Antibody Fv variants against Rhodobacter glutaredoxin

The starting design is an antibody Fv that sits across a largely helical, arginine-rich face of glutaredoxin from Rhodobacter. All structures and effects described here come from computational prediction of the binding interface, and none has been measured.

Target: MRVELYRTRNCTEGQQVALWLWRAGVPHGDRDLSDPAVSADLRKRTRIGISPVVLVDGRAVWGTAREQIRRLRGLGIG

Starting design: VH: EVQLQQSGAELVRPGALVKLSCKASGFTFKGYNMHWVKQRPEQGLELIGWIRPKNGRRIYDPKFQDKASITADTSSNTAYLQLSSLTSEDTAVYYCARWDEDDEEYWGQGTTLTVSS VL: DIKMTQSPSSMSASLGESVTITCKASRDENTAFSWYQQKPWKSPKTLIYYTSKLSDGVPSRFSGSGSGQDYSLTISSLESDDTATYYCLQWTGNNETFGSGTKLELK

Predicted structure:
């Protein structure tokens, strides 16, 4: 499965997801939502404009960092 | 209740090899990263590295890449730290810790290793 | 091997005072900081995750802040139980490193 993380760098929820992905050894993209092009692309694909968001094969996983991590674990990621 | 029980104190000679253990209970062992931390009084805390037993992912701090070997046995829920070519610099307390998910961290009680010349 | 710069290395303070301990990252990159408390002869305890998120059960008089290269732990309304050594831990995106520690003693 392709995993892509979208977040602003100083977002604590985003830091939690990013650290978990790294510790779990999950290959992923790490896109910076402070870039207007990245933010616009995410909104177009998902209608979501908050940090963080994980895309798994293009499908959005969102909510709190804890909820996203739980969802990723349930998909067998991590 | 989460517990990390570390093996007992070791007194060893320089040049030897030692294997320290950390037995886990109270959680699904393979789903969490197990960290090893070294503490000398003058140096404070130093991260050695960690292992994720589910997939065998291991990371070592560059200072320990040629010194330490971290492994895990999921059948016994035990993580191991092997230290080789021991010198007086390896005399320290060694902690294992579960540093993963849910903002909860648990630490073992520590193992004292003394390398006497 | 580059360690974080943690300062001060030691300090003394009185009950009820506020103190700040700082860690300076070696680079201004994507990062996350955690803060740990260790009392003599005990295992470390996590105080702060992800720059500013309090660990469960930690009193709100502990707070973390920072951005870029400069991160801090602030302890307000000091209590005698706060006598300990404090460490930061930096995650840089591909490595984790402890600061050198700050020993806090109450007068």
């Amino acid at each position: 499965m392709r995993v892509e993380l979208y977040r602003t760098r100083n977002c604590t929820e985003g830091q939690q997801v990013a650290l978990w992905l790294w510790r779990a050894g999950v290959p992923h993209g790490d896109r910076d939502l402070s870039d207007p092009a990245v933010s616009a692309d995410l909104r177009k694909r998902t209608r979501i404009g908050i940090s963080p968001v994980v895309l798994v094969d293009g499908r959005a996983v969102w909510g709190t960092a804890r909820e996203q991590i739980r969802r990723l674990r349930g998909l067998g990621i991590g | 209740e989460v517990q990390l029980q570390q093996s007992g104190a070791e007194l060893v000679r320089p040049g030897a090899l030692v294997k320290l253990s950390c037995k886990a209970s109270g959680f699904t062992f393979k789903g969490y990263n197990m960290h090893w931390v070294k503490q000398r009084p003058e140096q404070g805390l130093e991260l050695i590295g960690w292992i994720r037993p589910k997939n065998g992912r291991r990371i070592y701090d560059p200072k320990f890449q040629d010194k330490a070997s971290i492994t895990a046995d999921t059948s016994s829920n035990t993580a191991y730290l092997q230290l080789s070519s021991l010198t007086s610099e390896d005399t320290a307390v060694y902690y294992c810790a579960r540093w993963d998910e849910d903002d909860e961290e648990y630490w073992g009680q520590g193992t004292t290793l003394t390398v006497s010349s | 091997d580059i360690k974080m710069t943690q300062s001060p290395s030691s300090m003394s303070a009185s009950l009820g005072e506020s103190v700040t301990i700082t860690c300076k990252a070696s680079r201004d990159e994507n990062t996350a900081f955690s803060w740990y408390q260790q009392k003599p002869w005990k295992s470390p305890k996590t105080l702060i995750y992800y720059t500013s998120k309090l660990s469960d059960g930690v009193p709100s008089r502990f707070s973390g802040s920072g951005s870029g290269q400069d991160y801090s732990l602030t302890i307000s309304s000091l209590e005698s139980d706060d006598t300990a050594t404090y460490y930061c831990l930096q995650w840089t995106g591909n490595n984790e490193t402890f600061g050198s520690g700050t020993k806090l003693e109450l007068k």

Binder residues carry H: for the heavy chain or L: for the light chain, and target residues have no prefix. Numbering is sequential along each chain.

At the center, H:Trp50 lies against Trp22 and Arg23, L:Trp91 covers Ala18, Leu19 and Trp22, and L:Glu96 forms a salt bridge with Arg23. H:Glu101 meets Trp20 and Arg73, while CDR-H2 follows the target around Ala24 and Gly25. On the other flank, the light chain reaches Arg9, Glu13, Gln15 and Gln16. Each mutant is built on the current lead and compared with it, beginning with this design.

Lysine in place of H:Arg52, in CDR-H2, is expected to hurt. The arginine rests against Ala24, close to the like charge of Arg73. Lysine keeps both the charge and the Ala24 contact, but the backbone of H:Gly31 loses its hydrogen bond to Arg73. Arginine's broad guanidinium group may help organize the neighboring loops.

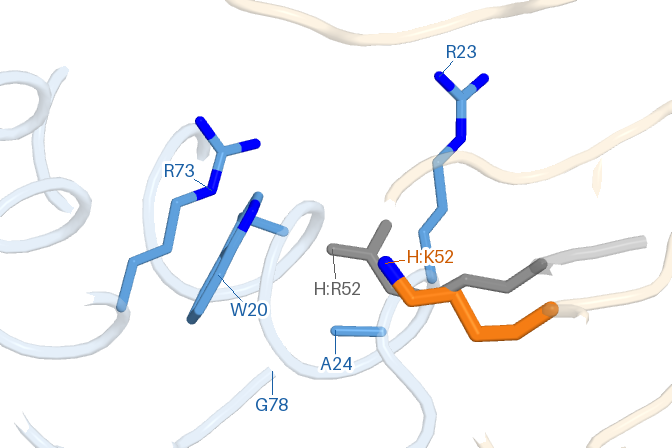
Lysine (orange) in place of H:Arg52 (gray), with target residues including Ala24 and Arg73 in blue. Throughout, dashed lines are the polar contacts of just the one model drawn; the text follows the consensus of the predictions, so the two can differ.

A mutant with glutamate in place of L:Tyr50 and tyrosine in place of L:Glu96 underperforms badly in silico. In the lead, the CDR-L2 tyrosine lies across Gln16 and Leu19, and the CDR-L3 glutamate touches Trp22 and pairs with Arg23. The mutant cannot be placed reliably on the target, so its contacts are unknown and neither swap can be singled out.

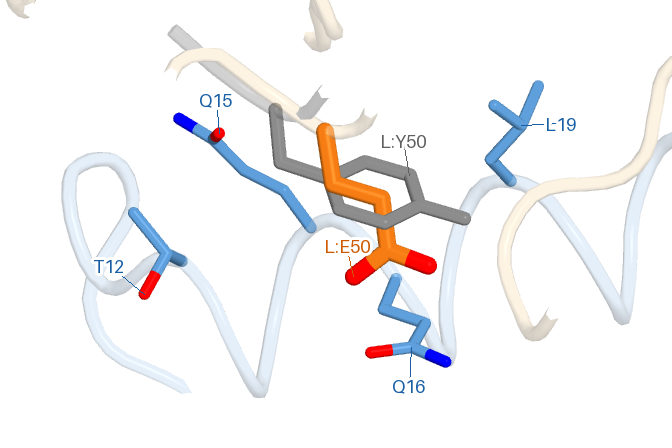
Glutamate in place of L:Tyr50, overlaid on the earlier pose beside Gln16 and Leu19.

With isoleucine in place of H:Asp100 and arginine in place of L:Asn94, the design is predicted to bind more tightly. Position 100, in CDR-H3, grazes Arg23 before and after, and now Arg66 too. Position 94, in CDR-L3, only brushes Trp22 with either side chain. The L:Asp28 backbone gains a hydrogen bond to Arg9, while L:Ala32 leaves Gln15. These light contacts do not reveal which swap helps. Both carry forward into the new lead.

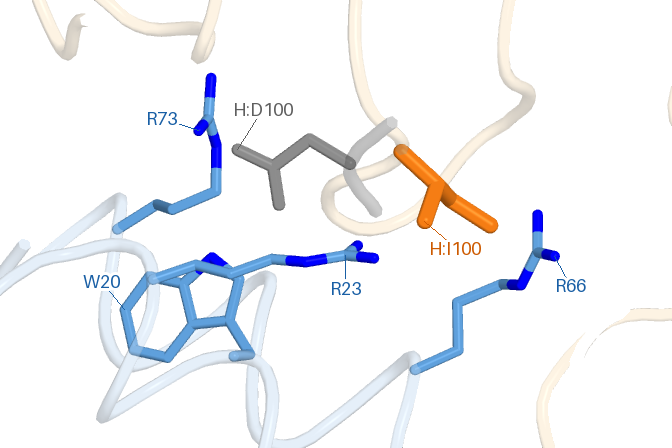
Isoleucine in place of H:Asp100, near Arg23 and Arg66.

Aspartate in place of L:Thr31, together with threonine in place of L:Lys53, makes little predicted difference, and the lead stays. Position 31 bonds to Gln15 through its backbone, which aspartate can do equally well. The short threonine gives up the lysine's salt bridge to Glu13 and hydrogen bond to Gln16. That pairing may be dispensable, or the rest of the mutant may compensate.

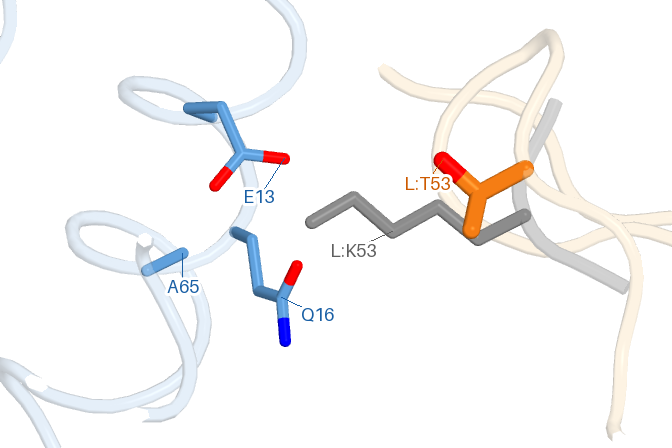
Threonine in place of L:Lys53, with Glu13 and Gln16.

Predicted binding is much weaker with aspartate in place of H:Trp50 and isoleucine in place of H:Arg57. Aspartate forms a salt bridge with Arg23 but gives up the ring's broad contact with that residue and Trp22. Isoleucine cannot supply the arginine's hydrogen bond to the Trp22 backbone and hardly reaches Gly25. The new charge pair seems a poor trade for these combined losses.

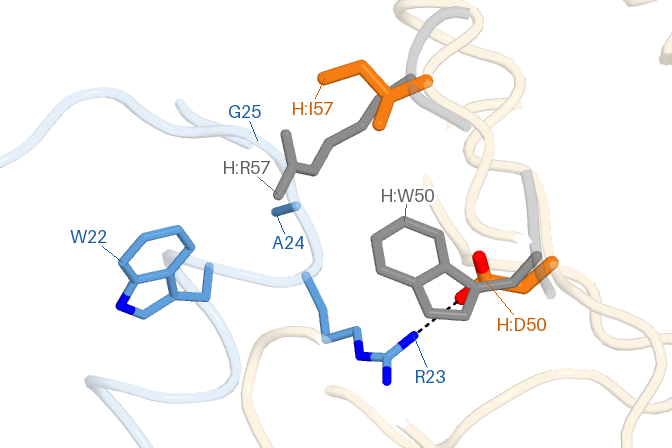
Isoleucine in place of H:Arg57 and aspartate in place of H:Trp50, beside Trp22, Arg23 and Gly25.

Glycine in place of H:Asp103 underperforms in silico. The aspartate only skims Arg66, and glycine makes no lasting contact. Next door, H:Asp102 gains a salt bridge with Arg66 but loses its backbone hydrogen bond to that residue and its contact with Ile69. A more flexible CDR-H3 could explain both the rearrangement and the cost.

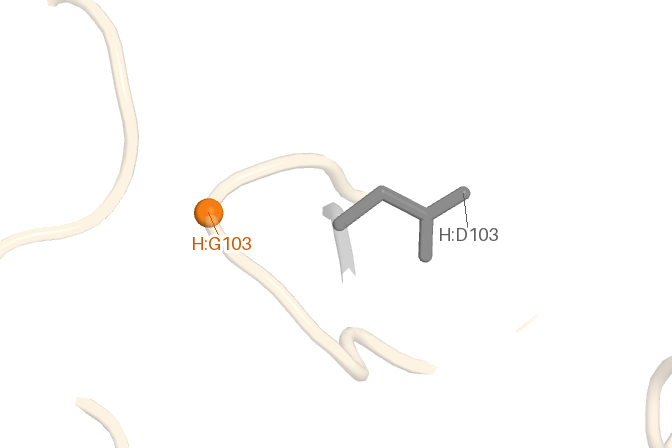
Glycine in place of H:Asp103, with the earlier binder overlaid on the new pose and no target residue near enough to show.

Combining proline in place of H:Arg52 with serine in place of L:Asn95 is expected to hurt. Proline still meets Ala24, and serine, like asparagine, only brushes Trp22. H:Glu105 gains a salt bridge with Arg23, but hydrogen bonds disappear from H:Gly31 to Arg73, H:Lys54 to Gly78 and H:Arg57 to Trp22. Their location suggests a disturbance around CDR-H2, though the proline is not tested alone.

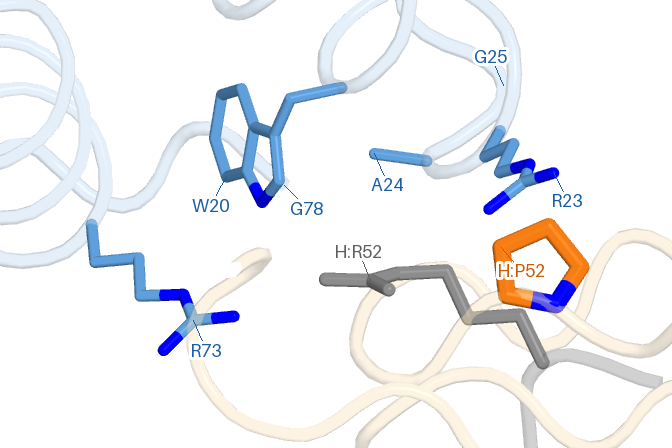
Proline in place of H:Arg52, among Ala24, Gly25, Arg73 and Gly78.

A mutant with glutamate in place of H:Asn55 is predicted to bind more weakly. The asparagine hydrogen-bonds to the backbone of Ala24, whereas glutamate scarcely contacts it, and neighboring H:Lys54 no longer rests against Gly78. Glutamate is longer and has no side-chain hydrogen to donate, which probably makes it a poor partner for this stretch of backbone.

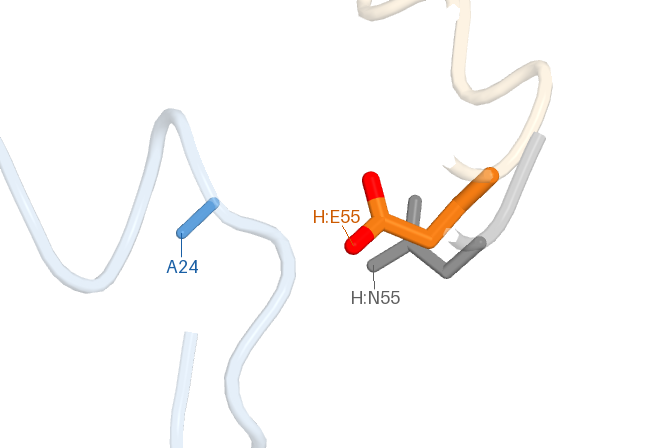
Glutamate in place of H:Asn55, next to Ala24.

Glutamine in place of H:Glu101, paired with leucine in place of L:Glu96, is expected to hurt severely. H:Glu101 hydrogen-bonds to Trp20 and pairs with Arg73, but glutamine instead lies against Leu19 and bonds to Arg23 through its own backbone. Leucine keeps the Trp22 contact but cannot form the salt bridge to Arg23. Although H:Asp102 now pairs with Arg23, removing both acids likely leaves this basic surface poorly matched.

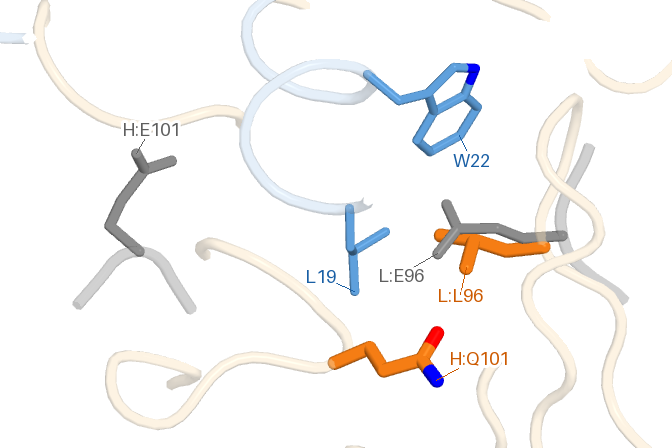
Glutamine in place of H:Glu101 and leucine in place of L:Glu96, with the earlier binder overlaid on the new pose near Leu19 and Trp22.

Aspartate in place of L:Glu29 leaves predicted binding about the same and is not kept. Either acid lies at the fringe of Arg9, and aspartate also grazes Gln15. The backbone hydrogen bond from L:Asp28 to Arg9 goes with little consequence, suggesting a tolerant edge in CDR-L1.

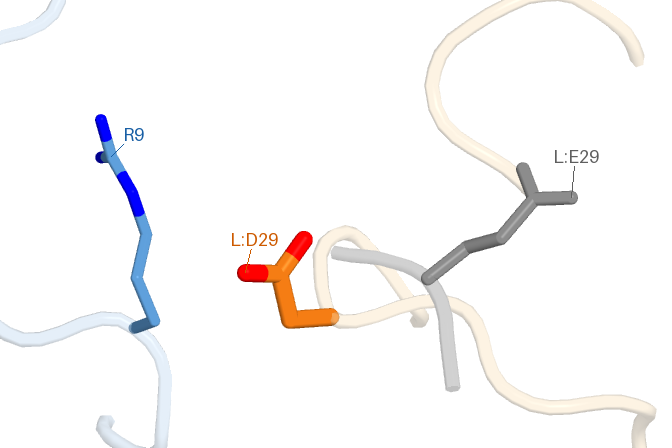
Aspartate in place of L:Glu29, near Arg9.

Phenylalanine in place of L:Asp28 is neutral in silico, so the lead again stands. The aspartate holds Arg9 by a salt bridge and a backbone hydrogen bond, while phenylalanine finds no stable partner and L:Ala32 regains Gln15. A charge pair at the rim may add little because water competes for both partners.

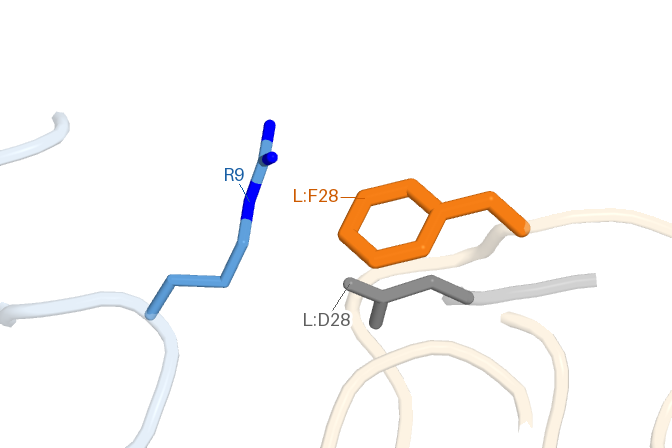
Phenylalanine in place of L:Asp28, near Arg9.

Valine in place of H:Arg52 is predicted to weaken binding. It preserves the Ala24 contact and removes the like charge beside Arg73, which might seem favorable. However, H:Gly31 loses its bond to Arg73, as it does with lysine and proline, and H:Arg57 loses its bond to the Trp22 backbone. The arginine's apparent support for nearby loops seems to outweigh any repulsion.

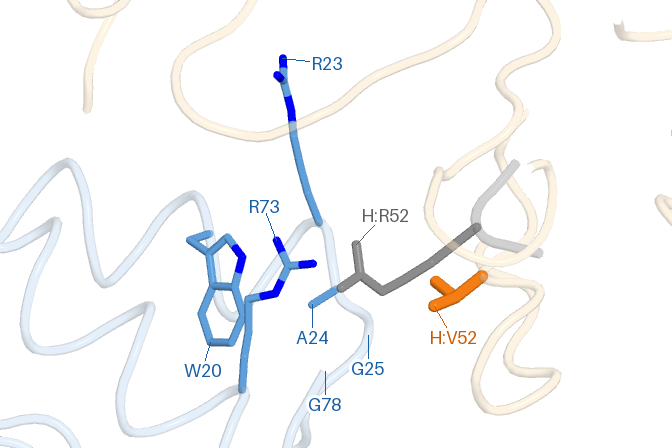
Valine in place of H:Arg52, with Ala24 and Arg73 among the surrounding residues.

Leucine in place of L:Trp91 outperforms the current lead in silico. The CDR-L3 tryptophan spans Ala18, Leu19 and Trp22, whereas leucine only just reaches Leu19. Elsewhere, H:Ile59 comes against Trp22, L:Tyr49 settles against Arg66, and the H:Asp102 backbone switches from Arg66 to Arg70. A smaller hydrophobic side chain may let the surrounding residues seat better. This mutant becomes the lead.

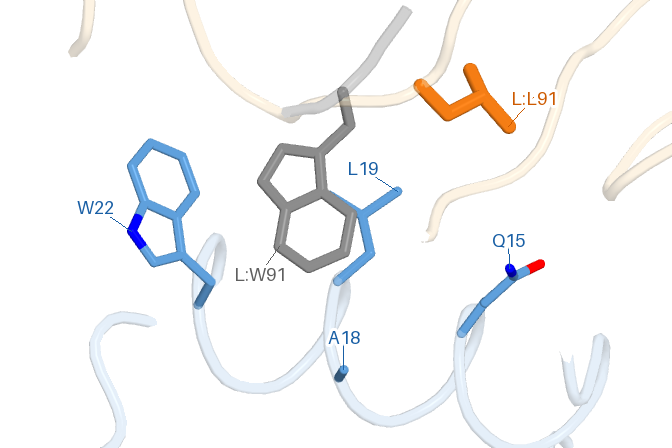
Leucine in place of L:Trp91, facing Ala18, Leu19 and Trp22.

Tryptophan in place of L:Tyr49, a framework residue, has no clear predicted effect and is dropped. The tyrosine lies against Arg66 and hydrogen-bonds to it. Tryptophan does neither, but the H:Asp102 backbone recovers its bond to Arg66, which may offset the loss.

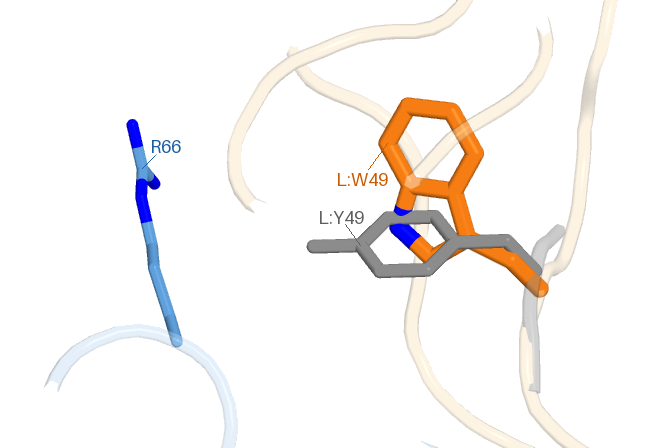
Tryptophan in place of L:Tyr49, beside Arg66.

With glycine in place of H:Arg52 and arginine in place of L:Leu91, the design is predicted to bind far more weakly. The contacts with Ala24 and Leu19 vanish, and the Fv shifts on the target. H:Gly31 and H:Tyr32 let go of Arg73, and H:Lys54 loses its bond to Gly78. Either a loosened CDR-H2 or a charge facing the hydrophobic Leu19 could be responsible.

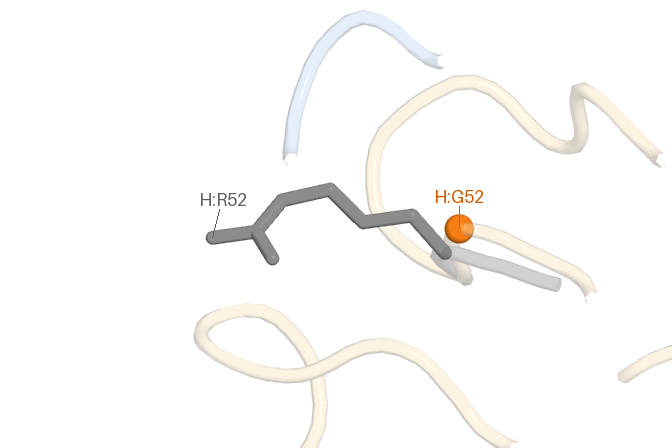
Glycine in place of H:Arg52, with the earlier binder overlaid on the new pose and no target residue close enough to show.

Aspartate in place of H:Ile100, together with leucine in place of L:Tyr49, is expected to help. The restored aspartate grazes Arg23 where isoleucine grazed Arg66, and leucine gives up the tyrosine's hold on Arg66. The L:Gly93 backbone gains a hydrogen bond to Trp22 and L:Ala32 meets Gln15, while H:Trp50 and H:Ile59 part from Trp22. An acid plausibly suits these basic surroundings, but the contacts do not clearly assign the gain. Both swaps are kept.

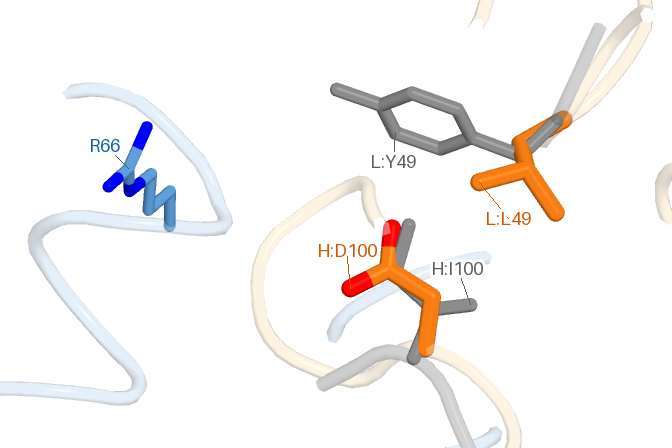
Aspartate in place of H:Ile100 and leucine in place of L:Tyr49, with Arg66.

This mutant is the best design overall. It has a confidently modelled interface and is predicted to bind far more tightly than the start. Its net changes are all in the light chain: leucine in place of L:Tyr49, leucine in place of L:Trp91 and arginine in place of L:Asn94, which now lies against Trp22.

Final design: VH: EVQLQQSGAELVRPGALVKLSCKASGFTFKGYNMHWVKQRPEQGLELIGWIRPKNGRRIYDPKFQDKASITADTSSNTAYLQLSSLTSEDTAVYYCARWDEDDEEYWGQGTTLTVSS VL: DIKMTQSPSSMSASLGESVTITCKASRDENTAFSWYQQKPWKSPKTLILYTSKLSDGVPSRFSGSGSGQDYSLTISSLESDDTATYYCLQLTGRNETFGSGTKLELK

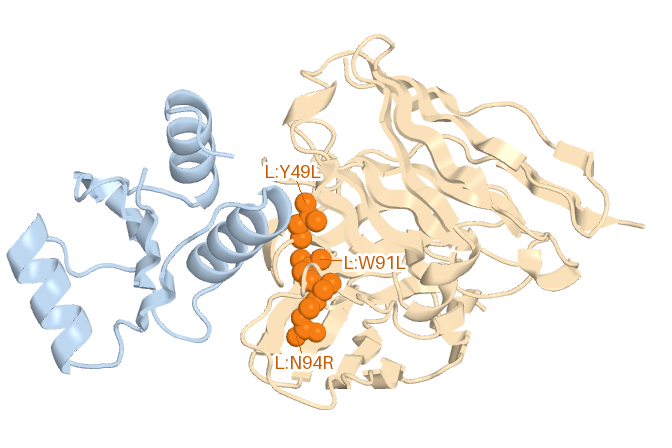
The final complex, with the target in pale blue, the binder in pale orange and side chains that differ from the start as orange spheres.

For this target, the predictions favor acids facing the central arginines, with H:Glu101 at Arg73 and Trp20, and L:Glu96 at Arg23. They also favor aromatic cover from H:Trp50 over Arg23 and L:Tyr50 over Gln16. The evidence for these positions comes from paired swaps, so their individual weights are uncertain. CDR-H2 does best with H:Arg52 beside Ala24 and with hydrogen-bond donors, such as H:Asn55 and H:Arg57, toward the target backbone. Opposite Leu19, L:Leu91 is preferred to the bulkier tryptophan.

The rim near Arg9 and Glu13 appears forgiving, and L:Tyr49 need not keep its contact with Arg66. The predictions argue against replacing H:Arg52 merely to relieve a like charge, putting glycine in place of H:Asp103 or glutamate in place of H:Asn55, removing both central acids, and trading the central aromatic rings for charged side chains.